Client: The target is arylformamidase from Halomonas. Where does this 90-residue minibinder sit on it?

Target: MTDQALDHAYSPSRWARNFDASLERQAALGRRLRERHVPQRLSYGSGAWEGINLFLPATGKPRSLMAFLHGGYWQELDASATDFMAADWLEAGWAFASVDYPLAPQASIEAMIEACRHAVAVLRHVLGELNREASLHLGGHSAGAHLALMSCLGGKGLSGIDSLWLISGIYDLRPLVETYINEPLGLDHERAERLSPLCQPLAGLPPLHLVCGAFDPPAFHAQSEWLDEQVRAARVPSRLTVLKDCDHFDILERLGCMPGRSRDDPSANVSSWVEVGEQP

Starting binder: DLSDLDFDDDDDIDAVVDAFSEKFGGLDDSSNGVYDFMKNLIEFFAELKDLFFDDDSDDEPSEEEIEEMFEMFRQILKELFRRRRERRSR

Co-folded model of the target and the binder:
């Protein structure tokens, strides 16, 4: 049946080598990081889910900020799932922010996009107080990559984002309508189309850094390839990198292990990773 | 129809890409074209996965076999998008 094929194609845990081990390891790394680096908890709204775990480098004057949106198909996880990533960014002198957003079914994806925009606005203000010359970057994993990109699109789209880091993302939601993933989301074809970056004008976006794991499901590779082509056609700078020896979940540990380059160029960052994807 | 192909051969990569293009017709950039393209691509890769792994096999594929399968999928994807770009630029 087509629904069973779509369920399989869009279920990354079915393609991962050891999904549970990855999540447990990442949670453990996050707990250890929080013992050494207590994050500053910020609020961007009145709800319990409207918060940010902000990690600052020891100097207190970050060179830049990475705001990061967790995955979980809009219905699972929280900011703590990505706290562990902060360690490598802090070592490079960056601030790192793990962002909470409300989840389905209690919130719509549209509400999540607005929440992410509010969170970034708070982070822009805080960053300006710490270092008004620092750049601001937005990233996300899986469903979080979708939210990061959507936050920059449309008439209410964020401006002043220096780059987008989109990790194993999904950008056309229409295939999900017929999957079990849709049960808490309640998408129909029309809403899925409106919530798909691939169905919207892409001109004017900041540079995209697209990353997939070699063992990501083929459907997720296709999503990133299609986005890369569409943004390039819209004259948006884009790079697609495939990281060897990682799947949909342990890819985040590879990103956390690849800060900027050597002692001579600390601003040369994750873009110097091993590249397997298409180049101009 | 794909069971006869040797996926280690560059000529066979071209044959697979030709088969995809023939099976699903030309690809275009319409809103429905994107949706149909993604759905067709998923079905196509599901067929290729079945060729690499017996559905009822008791043996797990090796890590090297999995890596080779995903690398081939990436090569097929890159060629499909390259051909689509060439059609759009004409």
């Amino acid at each position: 049946m087509t629904d069973q094929a779509l369920d399989h194609a869009y279920s990354p845990s079915r393609w991962a080598r050891n999904f549970d081990a990855s999540l447990e390891r990442q949670a453990a790394l996050g707990r250890r990081l929080r013992e050494r680096h207590v994050p500053q908890r910020l609020s961007y709204g009145s709800g319990a889910w409207e918060g940010i775990n902000l990690f600052l480098p020891a100097t207190g004057k970050p060179r830049s900020l990475m705001a990061f949106l967790h995955g979980g198909y809009w219905q699972e996880l929280d900011a703590s799932a990505t706290d562990f990533m902060a360690a490598d960014w802090l070592e490079a002198g960056w601030a790192f922010a793990s962002v909470d957003y409300p989840l389905a079914p209690q919130a719509s994806i549209e509400a999540m996009i607005e929440a992410c925009r509010h969170a970034v606005a708070v982070l822009r203000h805080v960053l300006g107080e710490l270092n008004r010359e620092a750049s601001l970057h937005l990233g996300g994993h899986s469903a979080g990559a979708h939210l990061a990109l959507m936050s920059c699109l449309g008439g209410k789209g964020l401006s002043g984002i220096d780059s987008l880091w989109l990790i194993s993302g999904i950008y056309d939601l229409r295939p999900l309508v017929e999957t079990y993933i849709n049960e808490p989301l309640g998408l129909d074809h029309e809403r899925a189309e409106r919530l798909s970056p691939l169905c919207q004008p892409l001109a004017g976006l900041p540079p995209l850094h697209l990353v997939c794991g070699a063992f990501d499901p083929p459907a997720f590779h296709a999503q990133s390839e299609w986005l890369d082509e569409q943004v390039r056609a819209a004259r948006v700078p884009s790079r697609l990198t495939v990281l060897k020896d990682c799947d949909h979940f342990d890819i985040l540990e590879r990103l956390g292990c690849m800060p900027g380059r050597s002692r001579d160029d600390p601003s040369a960052n994750v873009s110097s990773w091993v590249e397997v994807g298409e180049q101009p | 129809d794909l069971s006869d192909l040797d996926f280690d051969d560059d000529d066979d990569i071209d044959a697979v890409v030709d088969a995809f293009s023939e099976k699903f017709g030309g690809l275009d950039d319409s809103s429905n074209g994107v949706y149909d393209f993604m759905k067709n691509l998923i079905e196509f890769f599901a067929e290729l996965k079945d060729l690499f792994f017996d559905d009822d096999s008791d043996d797990e594929p090796s890590e090297e076999e999995i890596e080779e399968m995903f690398e081939m999928f990436r090569q097929i994807l890159k060629e499909l998008f390259r051909r689509r770009r060439e059609r759009r630029s004409r």

Consultant: On a largely helical site. Binder helix 2 lies against target Ala9, Arg174 and Trp226, while helix 3 runs past target Trp15, Phe215 and Pro218 to Glu229. All structures and binding verdicts here are computed, not measured.

Client: What about a binder mutant with glutamate in place of Asp10, leucine in place of Val34 and arginine in place of Ile66?

Consultant: It scores above the start and becomes the working design. Leucine keeps valine's contact with target Trp226 and reaches Asp172 and Gln223 too. Arginine hydrogen-bonds to the target's Trp15 backbone, where isoleucine had no lasting contact. Either gain could matter; position 10 stays off the interface.

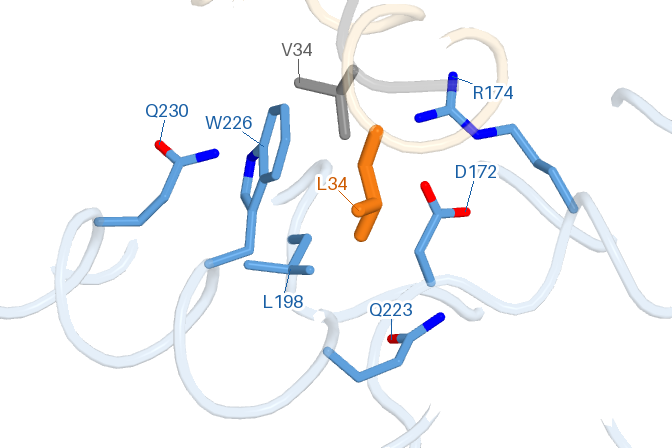
Leucine (orange) in place of Val34 (gray), with target residues including Asp172, Gln223 and Trp226 in blue. Dashes in these pictures mark polar contacts in a single prediction; only those that persist from model to model count as bonds in the text.

Client: And valine in place of Ile42, tyrosine in place of Phe45 and isoleucine in place of Phe70?

Consultant: They are predicted to be harmless but no help, and are dropped. Valine trades target Ala9 for Met1, tyrosine leaves target Pro218 for Trp15 and a hydrogen bond to His8, and isoleucine picks up Pro218. Gains and losses may cancel.

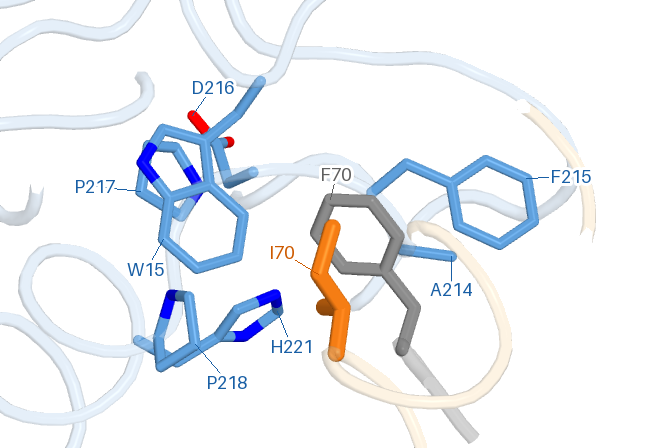
Isoleucine in place of Phe70, beside target Trp15, Phe215 and Pro218.

Client: What about aspartate in place of Glu63, isoleucine in place of Phe70 and leucine in place of Phe81?

Consultant: Computed binding goes up, and all three are kept. Isoleucine again adds target Pro218 to Trp15 and Phe215. Aspartate touches target Arg17 without glutamate's salt bridge, and leucine keeps target Glu225 but loses Ala222 and Trp226. Elsewhere, binder Glu60 pairs with target Arg14. These mixed changes do not clearly explain the gain.

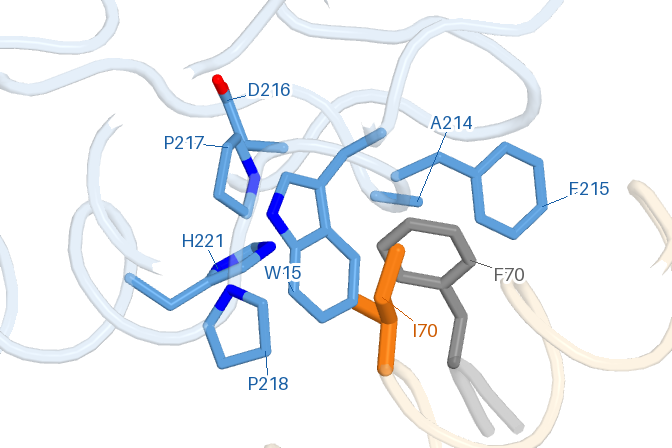
Isoleucine in place of Phe70, near target Trp15, Pro218 and His221.

Client: How about valine in place of both Ser31 and Glu43, with isoleucine in place of Leu77?

Consultant: That mutant is inferior by the score and is set aside. Binder Val31 keeps the backbone hydrogen bond to target Arg174 and gains Cys199, isoleucine adds target His221, and position 43 stays clear. Contacts lost elsewhere, including the salt bridge to target Arg14, may count, but the cause is unclear.

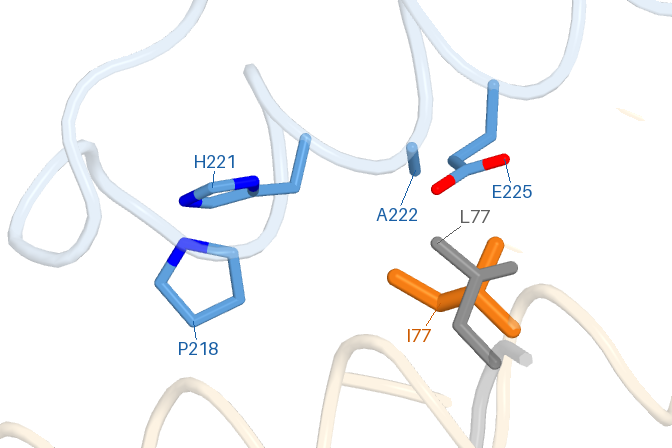
Isoleucine in place of Leu77, with target His221, Ala222 and Glu225.

Client: And aspartate in place of Ser31, leucine in place of Met38 and isoleucine in place of Arg66?

Consultant: They are computed to be highly unfavorable and are discarded. The old residues met target Arg174, Ala219 and Trp15, respectively. The mutant cannot be placed reliably, so no new contacts show which substitution is responsible.

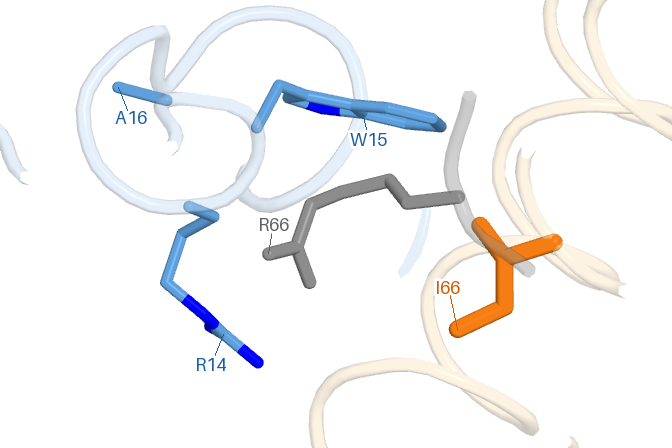
Isoleucine in place of Arg66, overlaid on the working design's pose near target Arg14, Trp15 and Ala16.

Client: What of valine in place of Leu27, isoleucine in place of Leu77, and methionine in place of both Leu34 and Arg84?

Consultant: The set is predicted to be helpful and carries forward. Valine still touches target Trp226, and isoleucine still meets Ala222 and Glu225. Binder Met34 exchanges target Ala222 and Gln223 for Leu198. Binder Met84 gives up a salt bridge to target Glu229 but rests against it and Trp226, while binder Arg88 takes over the bridge. Flexible nonpolar chains plausibly suit that broad tryptophan ring.

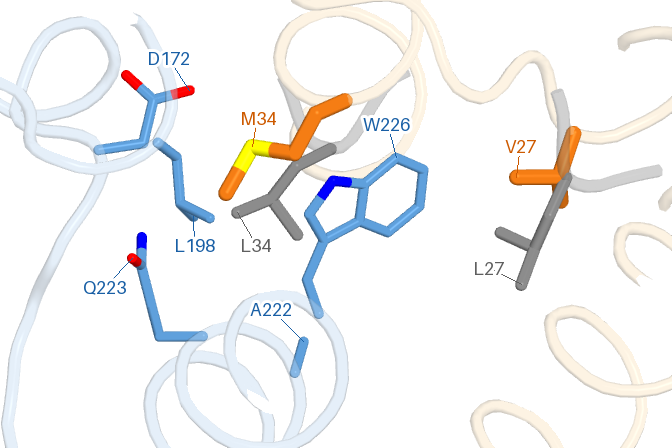
Methionine in place of Leu34 and valine in place of Leu27, with target Asp172, Leu198 and Trp226.

Client: And valine in place of Ile42, with arginine in place of Lys78?

Consultant: This pair is superior by the score and joins the working design. Valine preserves contact with target Met1, Ala5, Leu6 and Ala9. Lysine only grazed target Glu225, whereas arginine lies against it and forms a salt bridge. That charge pairing seems the likelier cause, though it is not isolated.

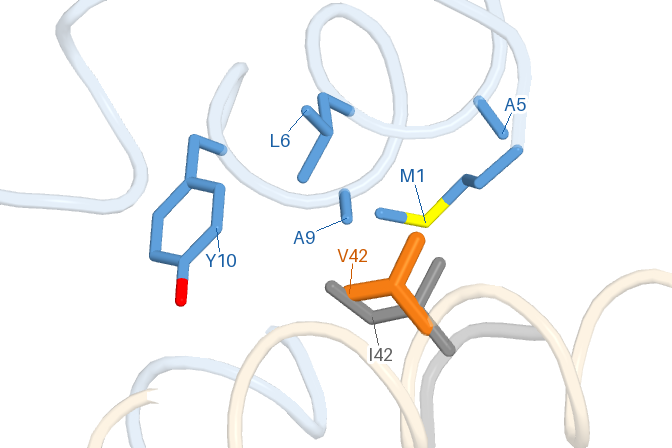
Valine in place of Ile42, beside target Met1, Ala5, Leu6 and Ala9.

Client: What about lysine in place of Phe45, serine in place of Ile70, methionine in place of Phe73 and valine in place of Arg85?

Consultant: Computed binding goes down sharply, so none is kept. The first three positions all covered target Pro218, and the arginine paired with target Glu229. No trustworthy arrangement emerges for the mutant, but putting polar groups on a nonpolar patch is a plausible cost.

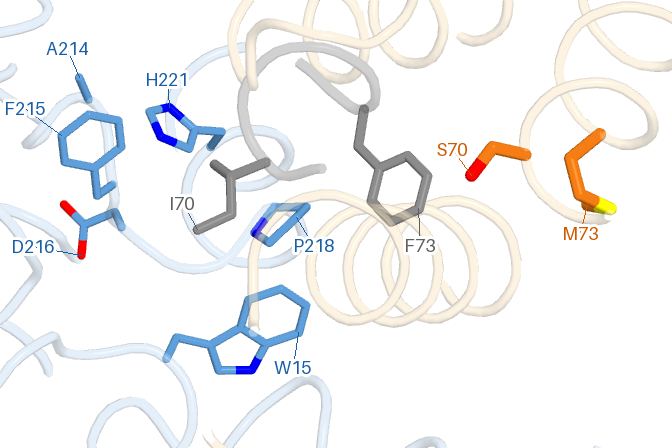
Serine in place of Ile70 and methionine in place of Phe73, overlaid on the working design's pose near target Trp15, Phe215 and Pro218.

Client: How does valine in place of Ser31 fare with leucine in place of both Met38 and Pro61?

Consultant: It scores above the working design and replaces it. Valine loses serine's side-chain hydrogen bond to target Arg174, keeps the backbone one and gains Cys199. Binder Leu38 swaps target Gln223 for Asp172, retaining Pro175, Ala222 and Trp226. Position 61 stays clear, while binder Arg66 gains hydrogen bonds to the target backbone at Trp15 and Ala16. Binder Val31 and Leu38 each appeared in a rejected mutant, so context seems to matter.

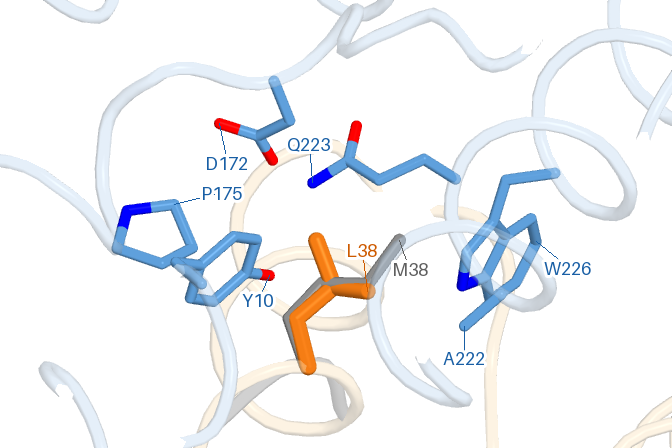
Leucine in place of Met38, among target Asp172, Pro175, Ala222 and Trp226.

Client: And isoleucine in place of Leu5, glutamate in place of Asp50 and alanine in place of Leu51?

Consultant: Computed binding is about level, so the working design stands. None of these positions steadily touches the target before or after, which probably explains it.

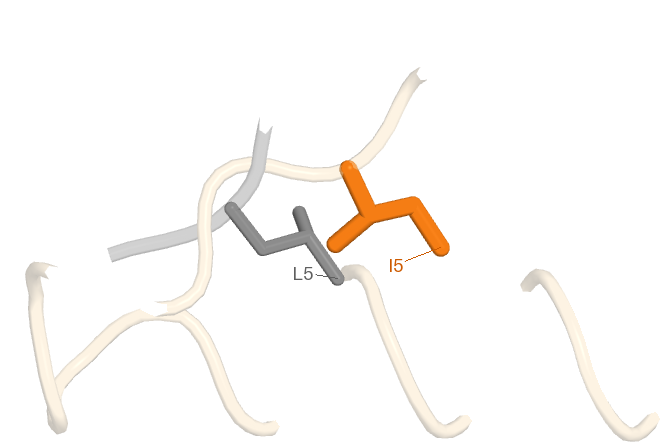
Isoleucine in place of Leu5, with no target residue near enough to draw.

Client: What about isoleucine in place of Val42, proline in place of Arg66 and serine in place of Glu67?

Consultant: They are predicted to be very harmful and are rejected. Valine touched target Ala5, Leu6 and Ala9, arginine held the backbone of target Trp15 and Ala16, and glutamate paired with target Arg17. The mutant has no dependable placement. Isoleucine was accommodated earlier, so suspicion falls more on proline, which cannot donate those hydrogen bonds and may distort helix 3.

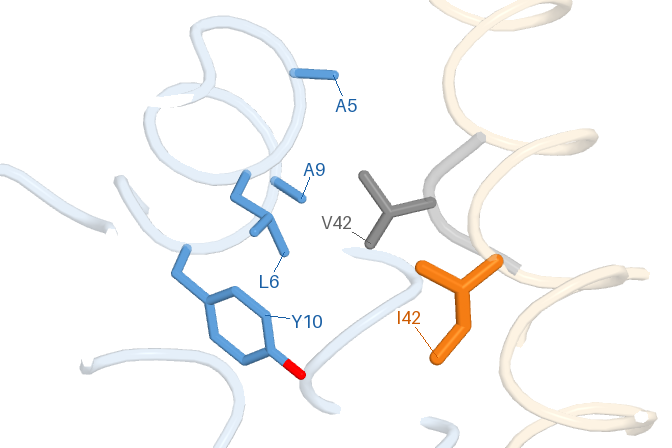
Isoleucine in place of Val42, overlaid on the working design's pose near target Ala5, Leu6, Ala9 and Tyr10.

Client: And tyrosine in place of Phe73, glutamine in place of Arg74, phenylalanine in place of Leu81 and histidine in place of Arg85?

Consultant: The mutant scores about the same and is not adopted. Tyrosine keeps target Pro218, and phenylalanine keeps Glu225 and Trp226. Glutamine adds hydrogen bonds to target His221 and the Ala214 backbone. Perhaps offsetting that, histidine turns the salt bridge to target Glu229 into a hydrogen bond, and binder Arg78 loses its own bridge.

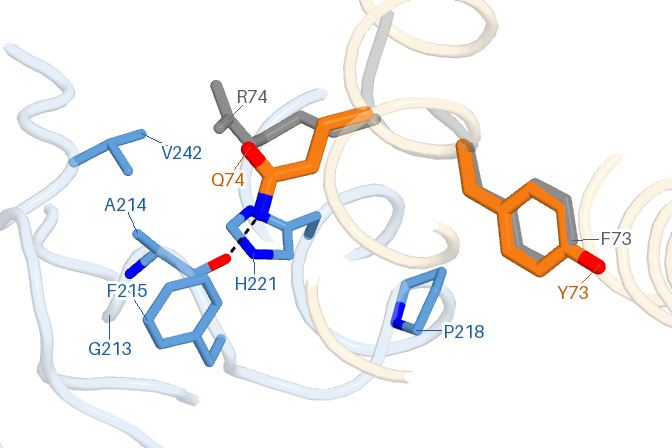
Glutamine in place of Arg74 and tyrosine in place of Phe73, with target Ala214, Pro218 and His221.

Client: What of glutamine in place of Asp58, with tyrosine in place of both Glu67 and Arg74?

Consultant: They are computed to be roughly neutral and are left out. Binder Tyr67 hydrogen-bonds to target Arg17, replacing a salt bridge. Binder Tyr74 reaches beyond target His221 to Val242 and hydrogen-bonds to Glu225, which loses its bridge to binder Arg78. Position 58 remains uninvolved. It looks like an even exchange.

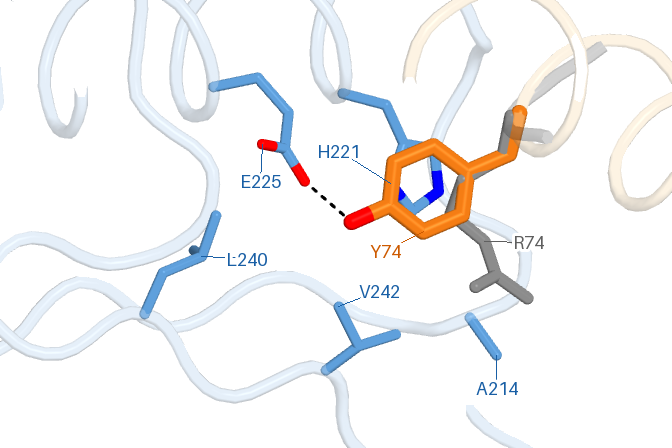
Tyrosine in place of Arg74, beside target His221, Glu225 and Val242.

Client: And tryptophan in place of Phe37, methionine in place of Leu38, leucine in place of Asp59 and glutamine in place of Glu67?

Consultant: That scores below the working design and is dropped. Tryptophan adds target Ala222 to Trp226, but methionine loses target Asp172, Pro175 and Ala222 while gaining Gln223. Uncharged glutamine forfeits the salt bridge to target Arg17, and position 59 stays clear. Either loss could contribute.

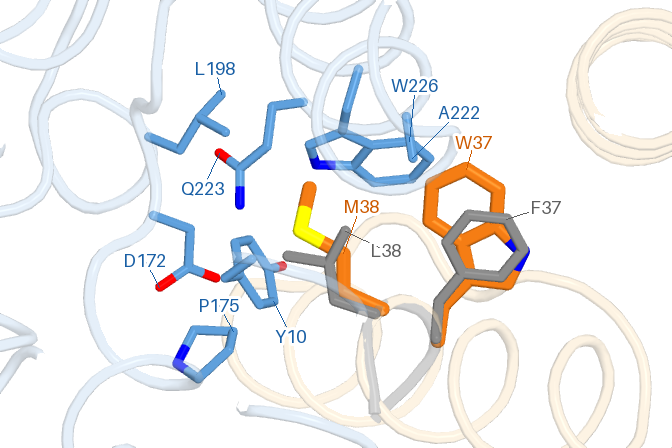
Methionine in place of Leu38 and tryptophan in place of Phe37, with target Pro175, Ala222 and Trp226.

Client: Which design is best overall?

Consultant: The working design that acquired Val31, Leu38 and Leu61. Its predicted binding is far above the start's.

Its sequence: DLSDLDFDDEDDIDAVVDAFSEKFGGVDDSVNGMYDFLKNLVEFFAELKDLFFDDDSDDELSDEEREEMIEMFRQIIRELLRRMRERRSR

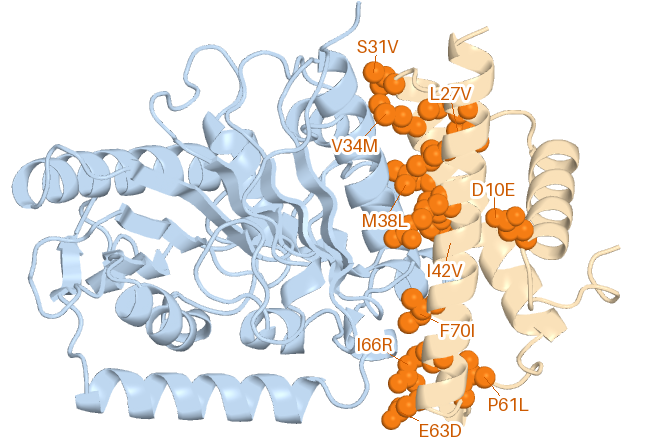
The final complex, with the target pale blue, the binder pale orange and side chains that differ from the start as orange spheres.

Client: So what does this target want from a binder?

Consultant: The predictions favor nonpolar cover on two patches. Binder Val27, Met34, Phe37, Leu38, Leu81 and Met84 surround target Trp226. Binder Phe45, Ile70, Phe73 and Ile77 cover target Pro218. Small aliphatic chains at binder positions 31 and 42 meet target Cys199 and Leu6, respectively.

They also favor matched polar partners: binder Arg66 for the target's Trp15 and Ala16 backbone, binder Glu67 for target Arg17, and binder Arg78, Arg85 and Arg88 for target Glu225 and Glu229. Binder position 74 appears tolerant.

They disfavor combinations that put polar residues at binder positions 45 and 70 or remove Arg66. Since substitutions always come in groups here, each single-position preference remains an inference.